The starting design is a 91-residue minibinder with four helices, and it has no settled way of sitting on its target, a bacterial YCII-related domain-containing protein. Every structure and binding change described here is a computer prediction, not an experimental observation.

Target sequence: MKKFLVLYQSTVPASEQMRHATPEQAKAGMDAWMSWAGRVGSGIVDMGSPVAAAAKLTGQDQIGAGNSQVGGYSILQAESKDALMGLLKNHPHFMAPGASIEVFEFLPMPGM

Starting binder sequence: MRERAEKFLEALEELVEEFKPVAKKLSAKELREEFLEKLKKLFEEYGVGPSAAGPWYLSLYYKIKREKNPEKIIEILEEAKEQMKRMIKAR

Modelled complex:
Amino acid sequence: MKKFLVLYQSTVPASEQMRHATPEQAKAGMDAWMSWAGRVGSGIVDMGSPVAAAAKLTGQDQIGAGNSQVGGYSILQAESKDALMGLLKNHPHFMAPGASIEVFEFLPMPGM
Amino acid sequence: MRERAEKFLEALEELVEEFKPVAKKLSAKELREEFLEKLKKLFEEYGVGPSAAGPWYLSLYYKIKREKNPEKIIEILEEAKEQMKRMIKAR
């Protein structure tokens, strides 16, 4: 099994989306995320968390506000990248405005 | 309306407070099931955005699903409430 960091990105911050969602949109999103989690099952290593961009450091003593589009993450496992793409097919995150999903494979350390 | 998420947060805070005294009277399974049922009704009534609420709900769901101690479930609910508060207030 290989592990993957999965980043959920949107062009609209999660807080703004939450403030403007309708009850119908909220229910549909909740149901879709629960259905997805059920399909992935043991492929979920860490359900993750919603996040908000907090800061960006670009050099010594250079601290910015952070403007990443990342609003959440998960850690998944699969036999391969291709198998992982199958787990992400029709992912509920794509209901979000300007949605994208970025995937990074964890690189094993020697002796681990 | 921008106030919908704040009303959801207020209702969530009240729901968590409602369950604190019953943690000693319910099994972990009963506590989890009853809380999640009422939480789903809050989402139906107030609505909260799907891209952040989904991950928040999943994280909460799996944490309390794995927990066998009802009093620790209450701690998890408090943490989830605070996380939702921070999400709603982040700009």

Each step makes several mutations at once in the template, meaning the best design so far. Mutations are always in the binder, and target residues are identified as such.

We begin with Y46F in helix 2, Y57V in helix 3 and R91V at the C-terminus. Without a settled position, none of the old residues has a known partner. If the binder is edited this way, it is predicted to bind less strongly. All three replacements remove polar groups, but the variant still has no reliable placement, so the starting design remains the template.

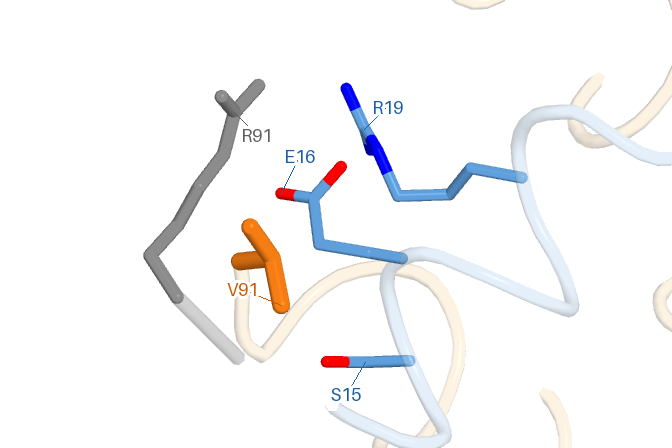
R91V near target S15, E16 and R19, with the old side chain gray, the new one orange and target residues blue. In every panel, a dashed line is a polar contact in that particular model; the text follows the consensus of the predictions, so the two can differ.

The next step combines L58N in helix 3, Q83H in helix 4 and A90I in the tail, again at positions without defined contacts. This variant looks, in the prediction, like a worse binder than the template. Asparagine makes a hydrophobic position polar, but with the docking unresolved we cannot say whether that matters.

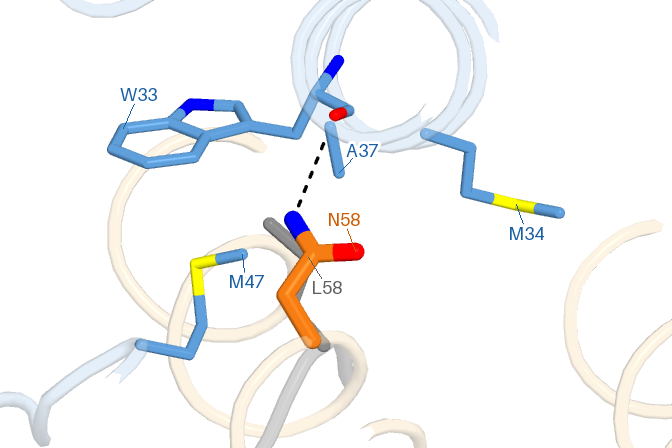
L58N with target W33, M34, A37 and M47.

Y57F, L58F and Y61I all fall in helix 3, whose place against the target is undetermined. Taken together, they are expected to make binding less tight. Making this stretch more uniformly hydrophobic does not give it a definite place to dock.

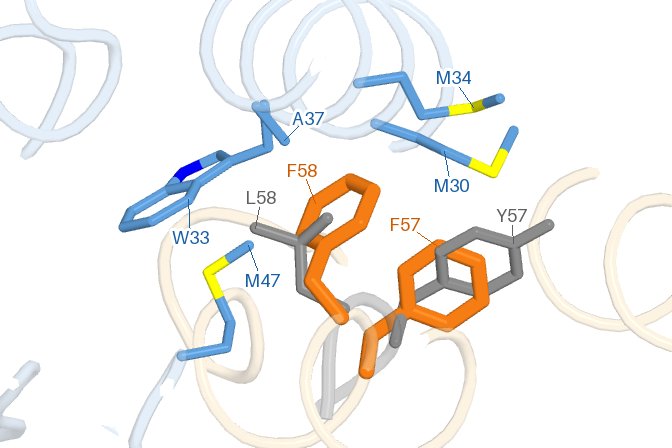
L58F and Y57F with target M30, W33, M34, A37 and M47.

E44K reverses a charge in helix 2, G49E adds one in the following loop, and A90S adds a hydroxyl to the tail. The original residues have no established partners. Put simply, the binder is predicted to stick less tightly. Glycine allows backbone angles that glutamate disfavors, a possible cost, though no dependable interface emerges to check this against.

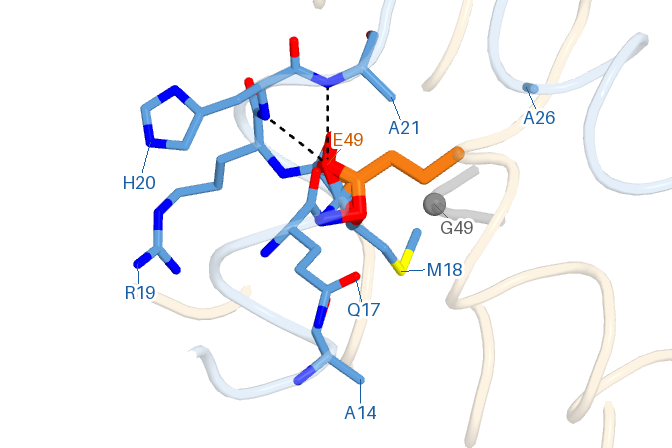
G49E with target Q17, M18, R19, H20 and A21.

Now L58F is paired with Y62F in helix 3 and R86E in helix 4, none at a position with assignable contacts. Once these are introduced, the binder is computed to be weaker. Its placement stays uncertain, and the loss belongs to the combination, since no mutation is tested separately.

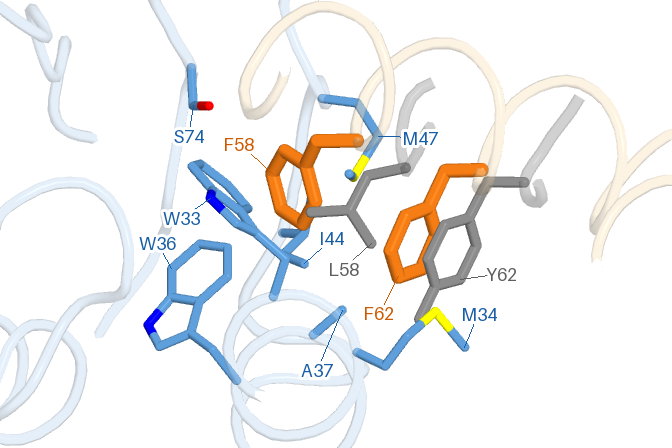
L58F and Y62F with target W33, M34, I44 and M47.

E44D shortens an acidic side chain, L58E puts a charge in place of leucine, and Y61L removes an aromatic ring. What the old residues touch is unknown. With these mutations, the binder is expected to bind less strongly. There is again no trustworthy interface to explain why.

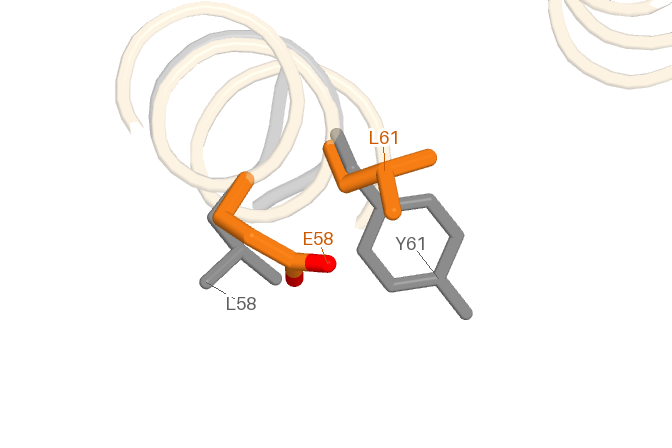
L58E and Y61L, with the old binder laid onto the new pose and no target residue close enough to draw.

A52P and W56Y alter the early part of helix 3, while I88N alters helix 4, all without known target partners. The modelled variant looks like a poorer binder than the template. Proline restricts the backbone and the other replacements reduce hydrophobic surface, but the docking is too uncertain to single out a cause.

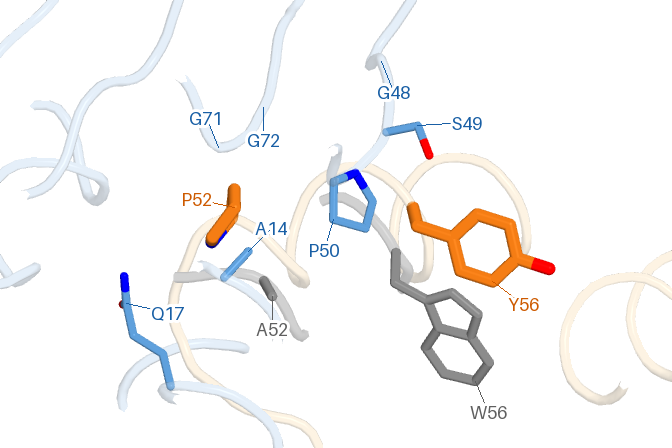
A52P and W56Y with target A14, Q17, G48, S49 and P50.

R2K near the N-terminus comes with E44R and G49Y, none replacing a residue with defined contacts. As a set, they are predicted to loosen binding, and the variant finds no settled position. Both replacements of binder G49 so far belong to weaker designs, which is suggestive, although each comes with a charge reversal at position 44.

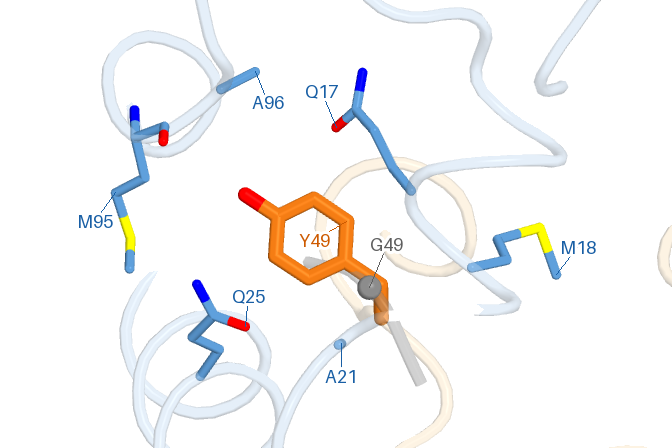
G49Y with target Q17, M18, A21, Q25 and M95.

The following step makes F43I in helix 2, L58K in helix 3 and R91D at the C-terminus, where partners are likewise unassigned. In short, the binder is computed to stick less well. Neither a positive nor a negative charge at position 58 has helped in these combinations, though there are no reliable contacts to show why.

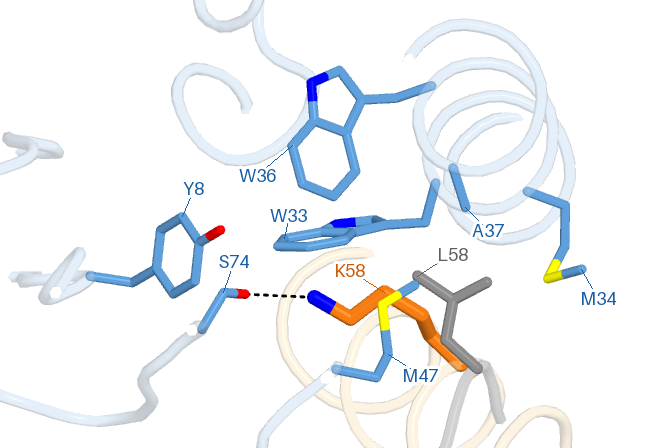
L58K with target Y8, W33, M34, A37 and M47.

A5G in helix 1, with A52G and Y62V in helix 3, shrinks three side chains whose contacts are unknown. With these in place, the binder becomes weaker in the prediction. Glycine tends to destabilize helices, which might contribute, but the placement remains unresolved.

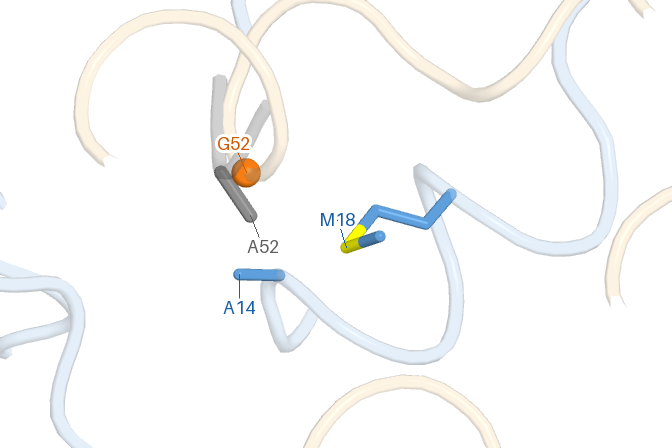
A52G with target A14 and M18.

Next come A5S, V48I in the loop after helix 2, and R91G. The template, still the starting design, offers no firm contacts for any of them. Edited this way, the binder is predicted to bind about as strongly as before. Contacts can now be described: I48 rests against target M18, the backbone of G91 hydrogen-bonds to target S15, and S5 has no consistent partner. These bring no clear gain, so the template stays.

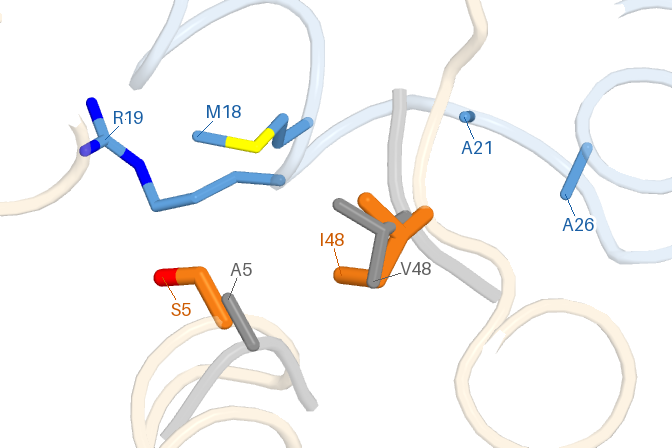
V48I and A5S with target M18, R19, A21 and A26.

R4K in helix 1 joins another try of L58F and R86E, again at positions with no established partners. This variant is expected to be a worse binder than the template, and it has no dependable placement. L58F has now appeared in three weaker designs, though never alone.

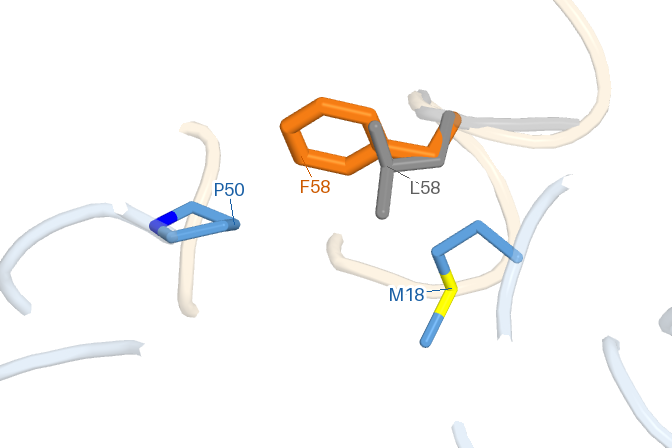
L58F with target M18 and P50, the old binder laid onto the new pose.

P55L and Y62F change helix 3, and I88V changes helix 4. None of the old residues has a definite contact. Together, these mutations are predicted to make binding far tighter, and all three enter the template. L55 nestles among target Y8, W33, S49, P50 and G72. F62 lies against target I44 and M47, while V88 only grazes target S15 and M18.

Leucine plausibly helps twice, filling a largely nonpolar site and restoring the backbone NH that proline lacks in a helix. Phenylalanine suits its hydrophobic neighbors too, although Y62F also appeared in a weaker design, so it does not guarantee a gain. P55L is an attractive explanation, but this step does not isolate it.

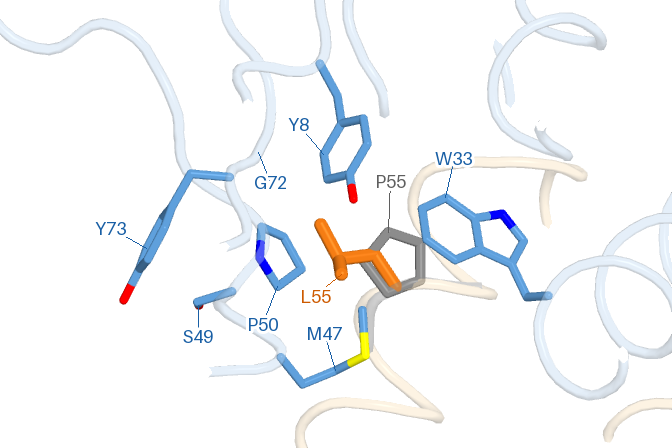
P55L with target Y8, W33, M47, S49, P50 and G72.

On this template we make E3D, L58M and Y61R. Binder L58 lies against target W33, M34, A37 and M47, whereas E3 and Y61 have no lasting target contact. Put simply, the binder is predicted to stick more tightly, and these mutations are carried forward.

D3 forms a salt bridge with target R19. M58 keeps the contacts with target W33, M34 and M47 but loses A37, and R61 just brushes target M34. Elsewhere, binder A5 and E6 engage target R19, the latter through a salt bridge, and binder W56 meets target P50, while binder R4 leaves target P23. The gain may come from pairing acidic groups with that arginine, and flexible methionine may also fit well among the target's own methionines.

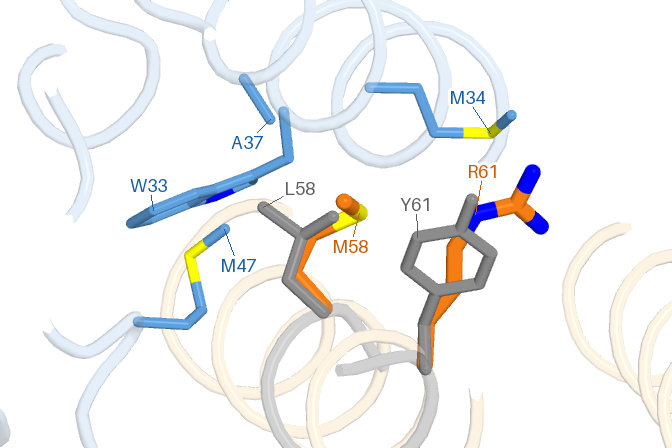
L58M and Y61R with target W33, M34, A37 and M47.

K40Y and E44V in helix 2 are now combined with V48I. In the template, K40 only skims target D31, E44 lies against target K27, and V48 against target M18. Once these mutations are introduced, the binder is computed to be tighter, and it becomes the template.

Y40 spreads across target M30, D31 and M34 and hydrogen-bonds to D31. V44 touches target P23 as well as K27, and I48 keeps target M18. Binder G49 gains a backbone-to-backbone hydrogen bond with target M18, binder P50 reaches target A26, and binder R4 meets target R19. The salt bridge from binder E6 and the contact of binder M87 with target M18 are lost. Tyrosine seems well matched here, offering a ring to the methionines and a hydroxyl to the aspartate, but the three mutations share the credit.

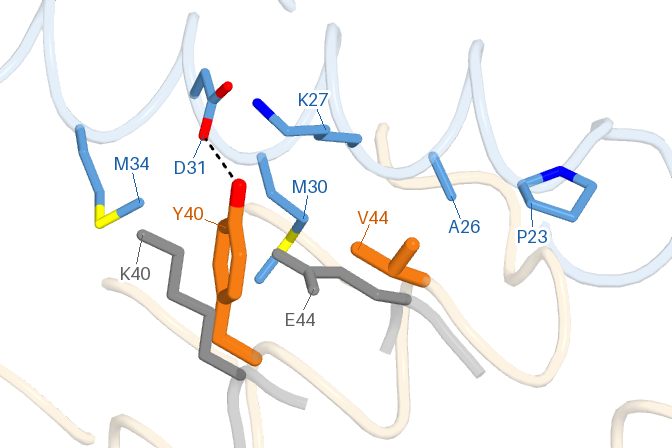
K40Y and E44V with target P23, K27, M30, D31 and M34.

F43N, S51T and F62L come next. F43 in helix 2 rests on target M30, and F62 on target I44 and M47. S51, at the start of helix 3, hydrogen-bonds to target H93, makes a backbone hydrogen bond to target W33 and touches target A96. With these mutations, the binder is predicted to bind far less strongly, so the template is kept.

N43 still meets target M30, but with a small polar group, and L62 no longer reaches target I44. T51 keeps the bond to target W33, gains one to target Q17 and presses against target H93, M95 and A96, yet loses the hydrogen bond to H93. Binder G49 loses its bond to target M18, and binder Y40 and P50 lose packing against target D31 and A26, respectively. Reduced hydrophobic coverage and a displaced loop are likely reasons, though their shares cannot be separated.

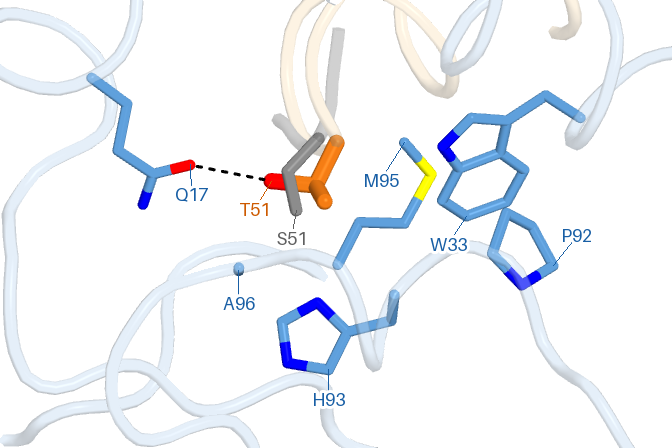
S51T with target Q17, W33, H93, M95 and A96.

The best design overall carries E3D, K40Y, E44V, V48I, P55L, L58M, Y61R, Y62F and I88V. It is predicted to bind far better than the start, with a well-defined interface.

Final binder sequence: MRDRAEKFLEALEELVEEFKPVAKKLSAKELREEFLEKLYKLFVEYGIGPSAAGLWYMSLRFKIKREKNPEKIIEILEEAKEQMKRMVKAR

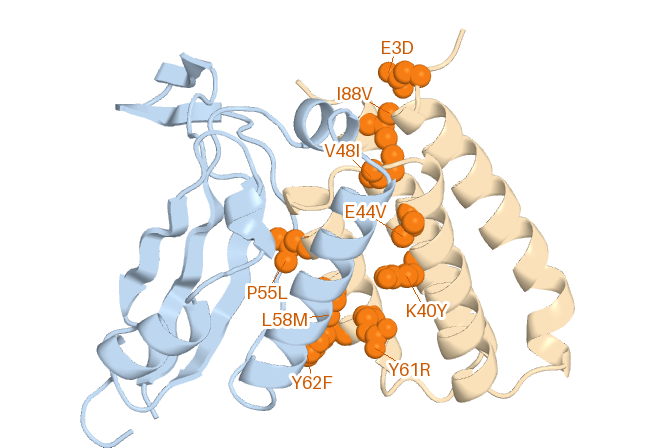
The whole final complex, with the target pale blue, the binder pale orange and side chains that differ from the start as orange spheres.

For this target, the predictions favor a hydrophobic face on binder helix 3: leucine at 55 against target Y8, W33 and P50, methionine at 58 against target W33, M34 and M47, and phenylalanine at 62 reaching target I44. Binder Y40, F43 and Y57 extend that coverage over target M30, with Y40 also bonding to target D31, while V44 and I48 provide nonpolar contacts with target P23 and M18, respectively. Polar partners complete the interface: an acidic residue at binder position 3 for target R19, the backbone of binder G49 for target M18, and serine at binder position 51 for target H93.

The predictions lean against proline at binder position 55, polar or charged residues at 43 and 58, phenylalanine at 58, smaller side chains at 62, and added bulk at 49 or 51. Because every mutation was tested in company, these preferences are best read as working hypotheses.